A Nanobody Against Bacteriophage Lambda Head Protein D

The target is head decoration protein D of bacteriophage lambda, a small protein that stabilizes the phage's DNA-filled shell. The binder is a nanobody, a single antibody domain that reaches its target mainly through three loops, CDR1, CDR2 and CDR3. Residues in both chains are numbered sequentially along the sequences shown.

Target sequence: MTALSADRTTPRRERHKRHVPVGGAVKLYAGAMVGINAAGFLVPVTAVATLKAVARNERTVDNLLGANGAQVAETSLGTFRYENSASADLITRADIGSDAYGVDDQTVAKTSATNTRSVVGKIHDVDDQGVWVTFA

Starting nanobody: EVQLVESGGGLVQPGGSLRLSCVGSGRTGSIYFTGWYRQAPGQEPEFLARIFYDGDTLYADSVKGRFTISRDLAKSTVYLQMDYLKPEDTAVYYCNALDLETGKQAWGQGTQVTVSS

Predicted structure:
Amino acid sequence: MTALSADRTTPRRERHKRHVPVGGAVKLYAGAMVGINAAGFLVPVTAVATLKAVARNERTVDNLLGANGAQVAETSLGTFRYENSASADLITRADIGSDAYGVDDQTVAKTSATNTRSVVGKIHDVDDQGVWVTFA
Amino acid sequence: EVQLVESGGGLVQPGGSLRLSCVGSGRTGSIYFTGWYRQAPGQEPEFLARIFYDGDTLYADSVKGRFTISRDLAKSTVYLQMDYLKPEDTAVYYCNALDLETGKQAWGQGTQVTVSS
């Protein structure tokens, strides 16, 4: 166990893609918001406040009959459009730049609903088709 | 943690019906599905049905058309309606739930269902 005493060749990767082991007994749909749970496995965004590294799932992975990590999913960072909430949780242009919170695997809101939702990303833009969310 | 308690088991005649209940308590907000399994003595546990957080359901072929899973979100309760019961349905019935946050499944203690003439 030592600090460096010589130059290091440090490997580089692209930051926008990640391959993550999928949680047991879950199914991840292509295009869905997915996040990493406390056990380190990828699960769909739901009303769970502690999901991390939320991203877009690229391809459907059906792990309904599998154990934790039996399959791997590819996720992408970037800016993608998801469904807006209604009423008190409706995201408006005034919310651009603020955190988006996950309601389910395709729907975002502007509040945490009393710490029942995870931050999924930053609100990049809002239009009549939905909310553009940046996963970084 | 989620805690699950089954009830509603008992003795029923062939052709009869029972409704099992699975009451959840504790931290239920992260449950992805709640489902039912059964196990007869000397046999492997058998999956029966699941109801997912969004209301979608999944049934084993062996019980499709006779068993119905449903829920009452306000009571944190999942039901298994079992119709036209056969002696082969005799088993201990367990509910389980997947906690999406931890990736762990919680299990109830089981409720006995006996179908005999």

The site combines target strand residues N37, F41, V43 and P44 with loop residues, among them A25, V26, K27, A38, T46, V48, L64 and D105. Much of it is greasy, with exposed backbone and a few charges. In the starting design, the binder's Y32 and F33 (CDR1) pack on the target's V26, P44 and A25. F52 and Y53 (CDR2) lie against L64 and T46. In CDR3, L98 meets A25, L100 packs on V43 and T46, and E101 hydrogen bonds with A38 and T50.

All structures here are computed, not measured, and every change in binding reflects how a structure prediction model rates the interface of each variant. Each step starts from the running best.

1. Q: In CDR3, T102 and G103 make only loose contact with the target, near N37, A39 and N68. What happens with T102Y and G103L together?
A: The pair brings a predicted gain, and both mutations are carried forward. Y102 now packs on the target's A38, while L103 packs on G23, N37, F41 and V43. Binder Y32 also gains a side-chain hydrogen bond to the backbone of K27. Leucine offers a greasy surface that glycine lacks, which may help here, though the step doesn't separate the two mutations.

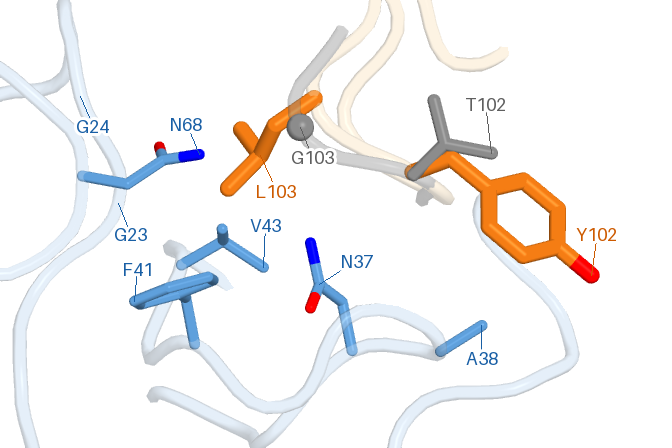
T102Y and G103L near target residues N37, A38, F41 and V43, with old side chains gray, new ones orange and the target's residues blue. These views use one predicted model apiece and draw its polar contacts as dashes; some don't hold up in repeat predictions, and the text doesn't count them.

2. Q: L100 packs on the target's V43, P44 and T46, and its backbone hydrogen bonds to N37. L103 is its new neighbor in the greasy patch. How does the model take L100R with L103M?
A: Predicted affinity is far lower, and the running best stays. The model no longer settles on a reliable arrangement, so no new contacts can be read. A likely reason is that arginine brings charge to a place where leucine met greasy side chains. L103M is the milder swap, but its share is unknown.

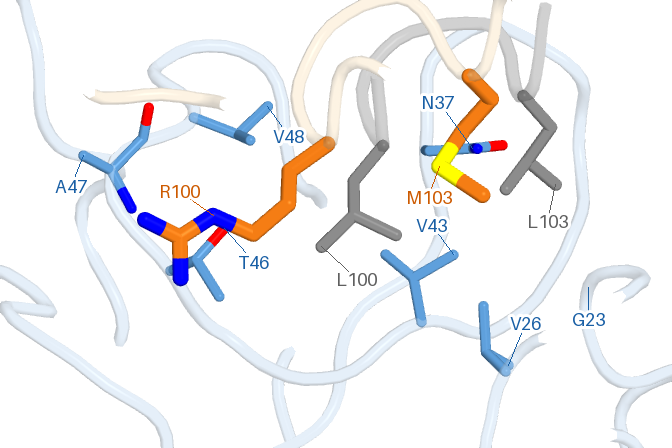
L100R and L103M laid onto the earlier design's pose, near target residues N37, V43 and T46.

3. Q: L98 packs on the target's A25, two positions before L100. What do L98R and L100T do?
A: They are computed to be strongly unfavorable, and neither is kept. Again the predicted placement becomes unreliable. Both mutations trade a greasy side chain for a more polar one, which probably suits A25 and V43 less well. Which loss matters more can't be told.

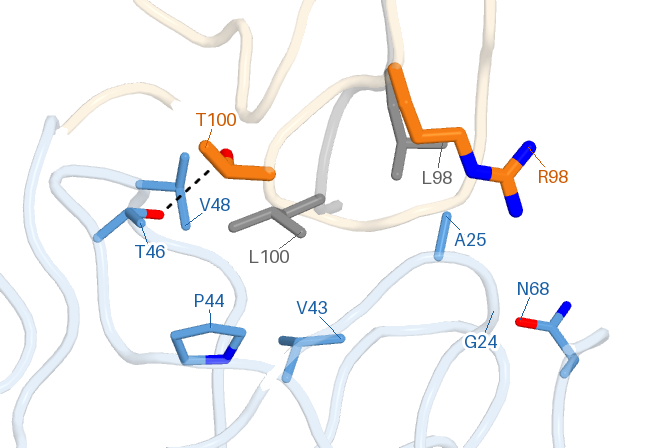
L98R and L100T near target residues A25, V43, P44 and T46.

4. Q: In CDR1, Y32 packs on the target's V26 and P44 and hydrogen bonds to the backbone of K27, while F33 packs on A25. What follows from Y32G and F33L?
A: A large predicted loss follows, so the running best is unchanged. The pose can't be trusted, and the contacts of G32 and L33 remain unknown. Glycine has no side chain to replace tyrosine's packing or its hydrogen bond, a plausible cause. F33L may contribute too.

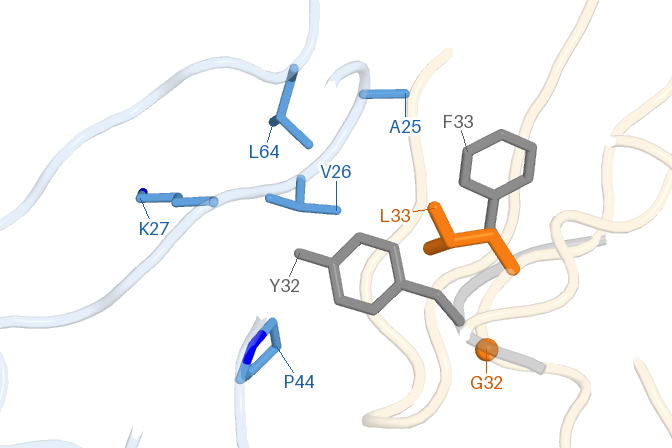
Y32G and F33L laid onto the earlier design's pose, near target residues A25, V26, K27 and P44.

5. Q: S30 packs on the target's V48, and F33 on A25. Now S30G removes a small side chain while F33W enlarges a ring. What is the result?
A: The pair is predicted to be helpful, and both mutations join the running best. G30 keeps only loose contact with T46, A47 and V48. W33 still packs on A25 and adds a side-chain hydrogen bond to that residue's backbone. Tryptophan can form such a bond and phenylalanine can't, so this may account for some of the gain.

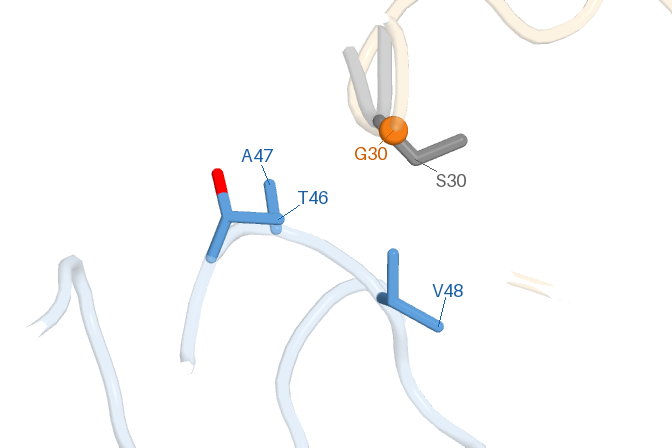
S30G near target residues T46, A47 and V48.

6. Q: Y32 returns to the question, this time as Y32R, alongside Y102F in CDR3. Does the interface accept them?
A: The model predicts a severe loss, and both are dropped. Before the change, Y32 touched V26, P44 and the backbone of K27, and Y102 packed on A38. Afterwards no dependable contacts remain. Arginine would put a positive charge close to the target's own positive K27, which may be part of the trouble. The effect of Y102F isn't isolated.

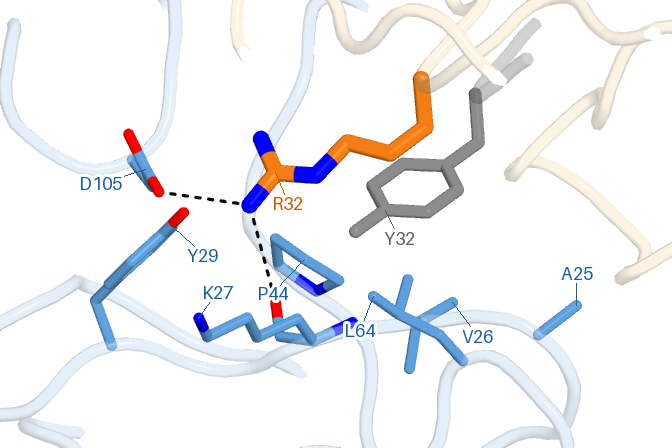
Y32R near target residues V26, K27 and P44.

7. Q: L100 and E101 sit side by side. L100 packs on V43, P44 and T46; E101 bonds through its backbone to N37 and A38, and through its side chain to T50. What do L100E and E101R do?
A: Together they are computed to be very unfavorable, and the running best stands. The variant has no trustworthy pose. The inference is that glutamate at 100 places charge against a greasy surface. Reversing the charge at 101 may also hurt, but the two effects are tangled.

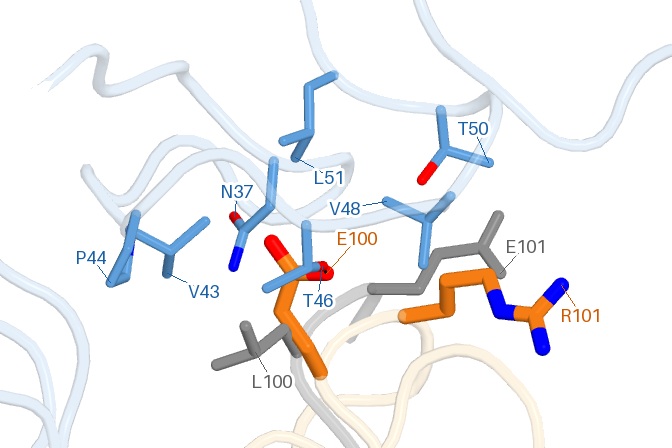
L100E and E101R near target residues N37, V43, T46 and T50.

8. Q: G30 lies loosely by the target's T46, A47 and V48, and F52 in CDR2 packs on L64. How do G30L and F52Y fare?
A: Predicted affinity falls steeply, and neither mutation is adopted. With the placement uncertain, the new contacts can't be described. Tyrosine adds a polar hydroxyl to a ring that faced greasy L64, one possible cause. Leucine at 30 adds bulk, and could equally be to blame.

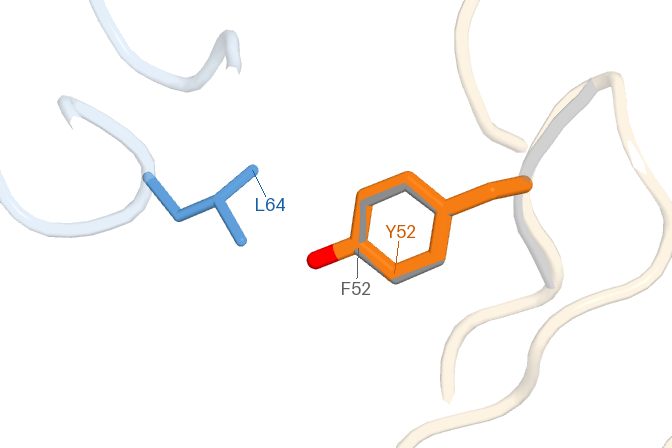
F52Y laid onto the earlier design's pose, near target residue L64.

9. Q: In the running best, Y53 hydrogen bonds to the target's D105, and Y102 packs on A38. What if they become Y53H and Y102S?
A: This combination is predicted to be very harmful, and the running best holds. Both tyrosine contacts belong to a pose the model can't reproduce with confidence for the variant. The contacts leave open which mutation does the damage.

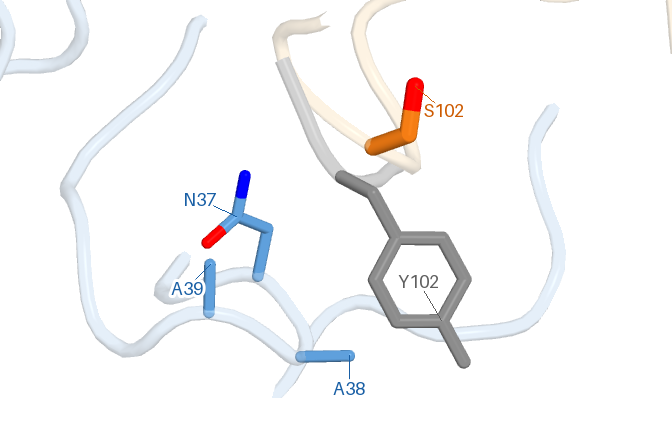
Y102S near target residues N37, A38 and A39.

10. Q: W33F shortens the CDR1 ring system, and Y102F removes a single hydroxyl. Both positions stay aromatic. What does the model say?
A: It says the loss is large, and both are rejected. This time the contacts can be read. F33 still packs on the target's A25 but lacks tryptophan's hydrogen bond to that backbone, and F102 still packs on A38. The missing bond may matter, yet it seems a small change for so large a loss, and the contacts don't explain the rest.

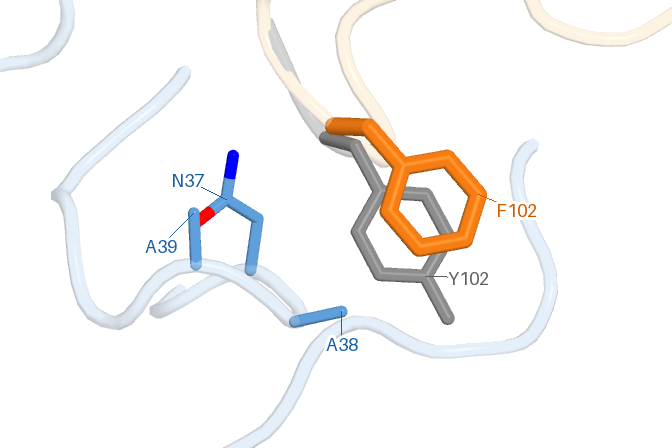
Y102F near target residues N37, A38 and A39.

11. Q: G30Y puts a large ring by the target's A47 and V48, and L98M swaps one greasy side chain for another beside A25. What comes of it?
A: A predicted loss, plain but not extreme, so the running best remains. Oddly, the contacts look richer: Y30 packs on A47 and V48, M98 still packs on A25, and Y53 gains packing on T46. Nothing in this list explains the lower ranking, a reminder that more contact needn't mean tighter predicted binding.

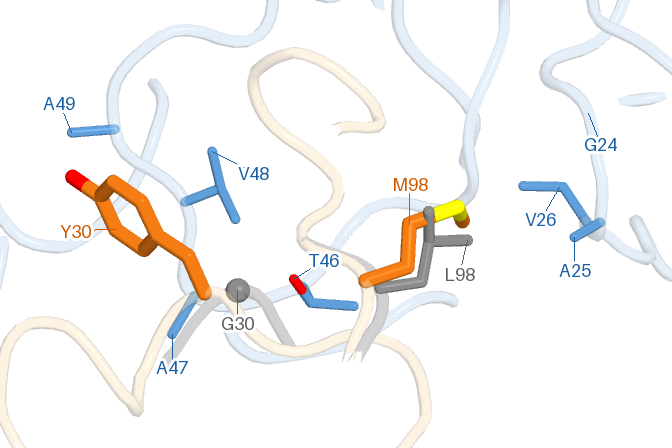
G30Y and L98M near target residues A25, T46, A47 and V48.

12. Q: Y102T and L103G shrink two CDR3 side chains, and with G103 the starting residue returns. What is the effect?
A: The pair is predicted to be harmless, leaving affinity about level, and it isn't carried forward. T102 and G103 touch the target only loosely, losing the packing on A38 and on G23, F41 and V43. The backbone bond from E101 to N37 goes too, but R50 gains a side-chain hydrogen bond to the backbone of L64. That new bond may offset some of the loss. The large side chains at 102 and 103 therefore look useful rather than essential.

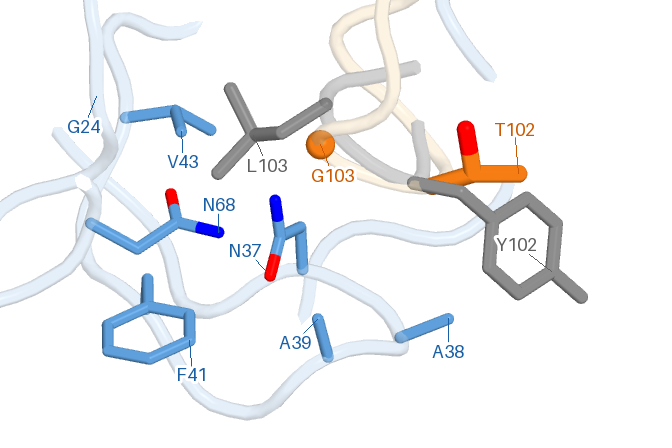
Y102T and L103G near target residues N37, A38, F41 and V43.

13. Q: Y53 hydrogen bonds to the target's D105, while K104 has no steady contact. What do Y53R and K104E bring?
A: A predicted gain, and both enter the running best. R53 forms a salt bridge with D105 and side-chain hydrogen bonds to T46 and the backbone of V45. The backbone of G29 also picks up hydrogen bonds to T46 and A47, while W33 loses its packing on A25 and E101 its packing on V48. Arginine's positive charge suits negative D105, a likely contributor. E104 still has no steady contact, so its role is unclear.

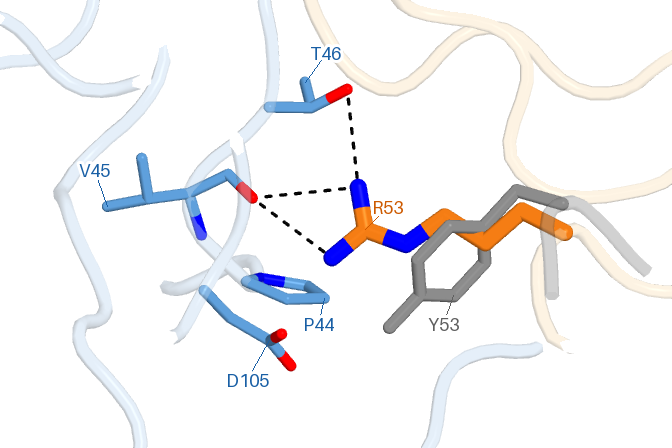
Y53R near target residues P44, V45, T46 and D105.

14. Q: Four mutations arrive at once: R27Q and W33F in CDR1, D54N and L58D in CDR2. Where does that leave the design?
A: Predicted affinity is higher, and all four are carried forward. Yet the contacts scarcely move. F33, like W33 just before it, only grazes the target's A25; N54 stays loosely near Y29, as D54 did; and positions 27 and 58 have no steady contact before or after. The contacts don't explain the gain, and no single mutation can claim it.

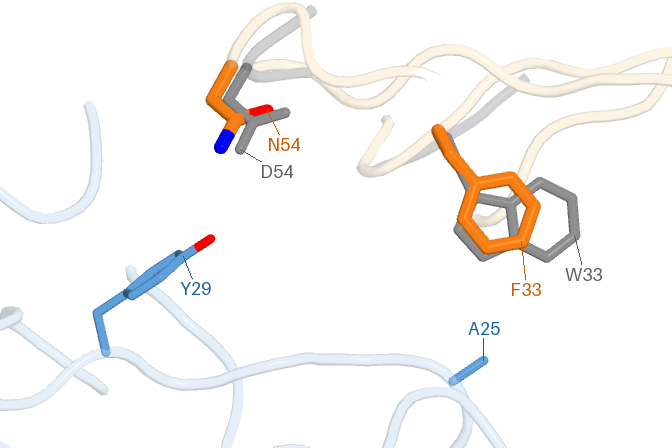
W33F and D54N near target residues A25 and Y29.

15. Q: G29 now bonds through its backbone to the target's T46 and A47, and Y32 keeps its packing on V26 and P44 and its bond to the backbone of K27. What do G29D and Y32L do?
A: They produce a large predicted loss, and the running best is kept. No reliable pose survives. Leucine can pack but can't replace tyrosine's side-chain hydrogen bond, which may be one reason. Aspartate at 29 could also disturb the neighboring backbone bonds, and the step can't divide the blame.

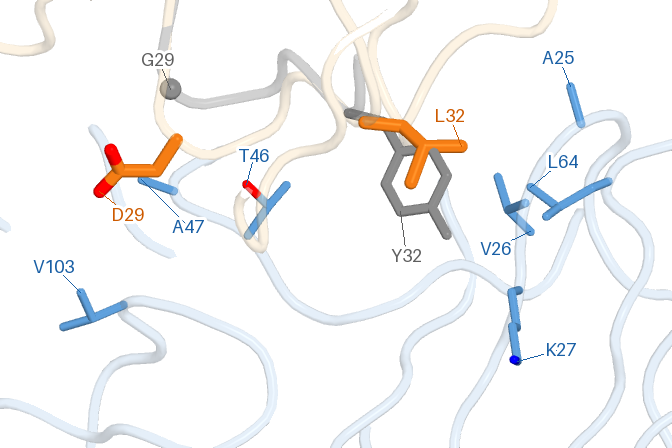
G29D and Y32L laid onto the earlier design's pose, near target residues V26, K27, T46 and A47.

The overall best is therefore the design from step 14, whose predicted affinity is far higher than the starting design's.

Final nanobody: EVQLVESGGGLVQPGGSLRLSCVGSGQTGGIYFTGWYRQAPGQEPEFLARIFRNGDTDYADSVKGRFTISRDLAKSTVYLQMDYLKPEDTAVYYCNALDLEYLEQAWGQGTQVTVSS

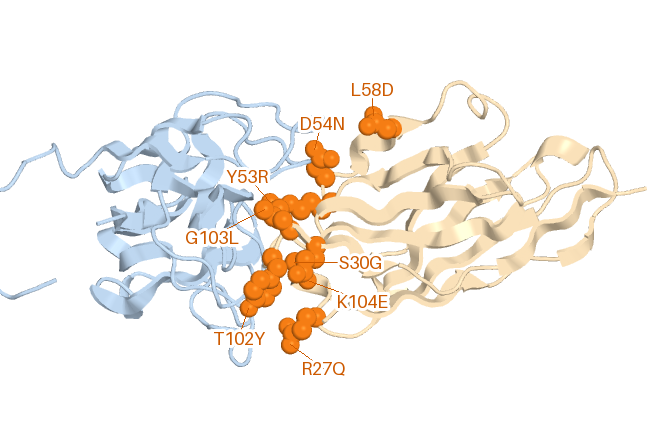
The whole final complex, with the target pale blue, the binder pale orange and the side chains that differ from the start shown as orange spheres.

What does this target want from a binder? The predictions favor a greasy CDR3 core: leucine at 100 against the target's V43, P44 and T46, and leucine at 98 against A25. Every variant that changes either one scores lower, though always with a partner mutation. Keeping E101 is also favored, since it bonds with N37, A38 and T50; its one replacement, arginine, fails alongside L100E.

In CDR1, tyrosine at 32 is the safest choice, as glycine, arginine and leucine all appear in large predicted losses. Position 33 accepts phenylalanine or tungsten-free simplicity aside, tryptophan, depending on its surroundings. Small glycines at 29 and 30 are favored, with the same doubt about partners. In CDR2, phenylalanine at 52 suits L64, and arginine at 53 suits D105.

At 102 and 103, tyrosine and leucine belong to the best design, but threonine with glycine does about as well when tested. Phenylalanine at 102 appears only in large losses, never alone. What the predictions advise against is charge facing the greasy patch around A25 and V43, and judging a mutation by its number of contacts alone.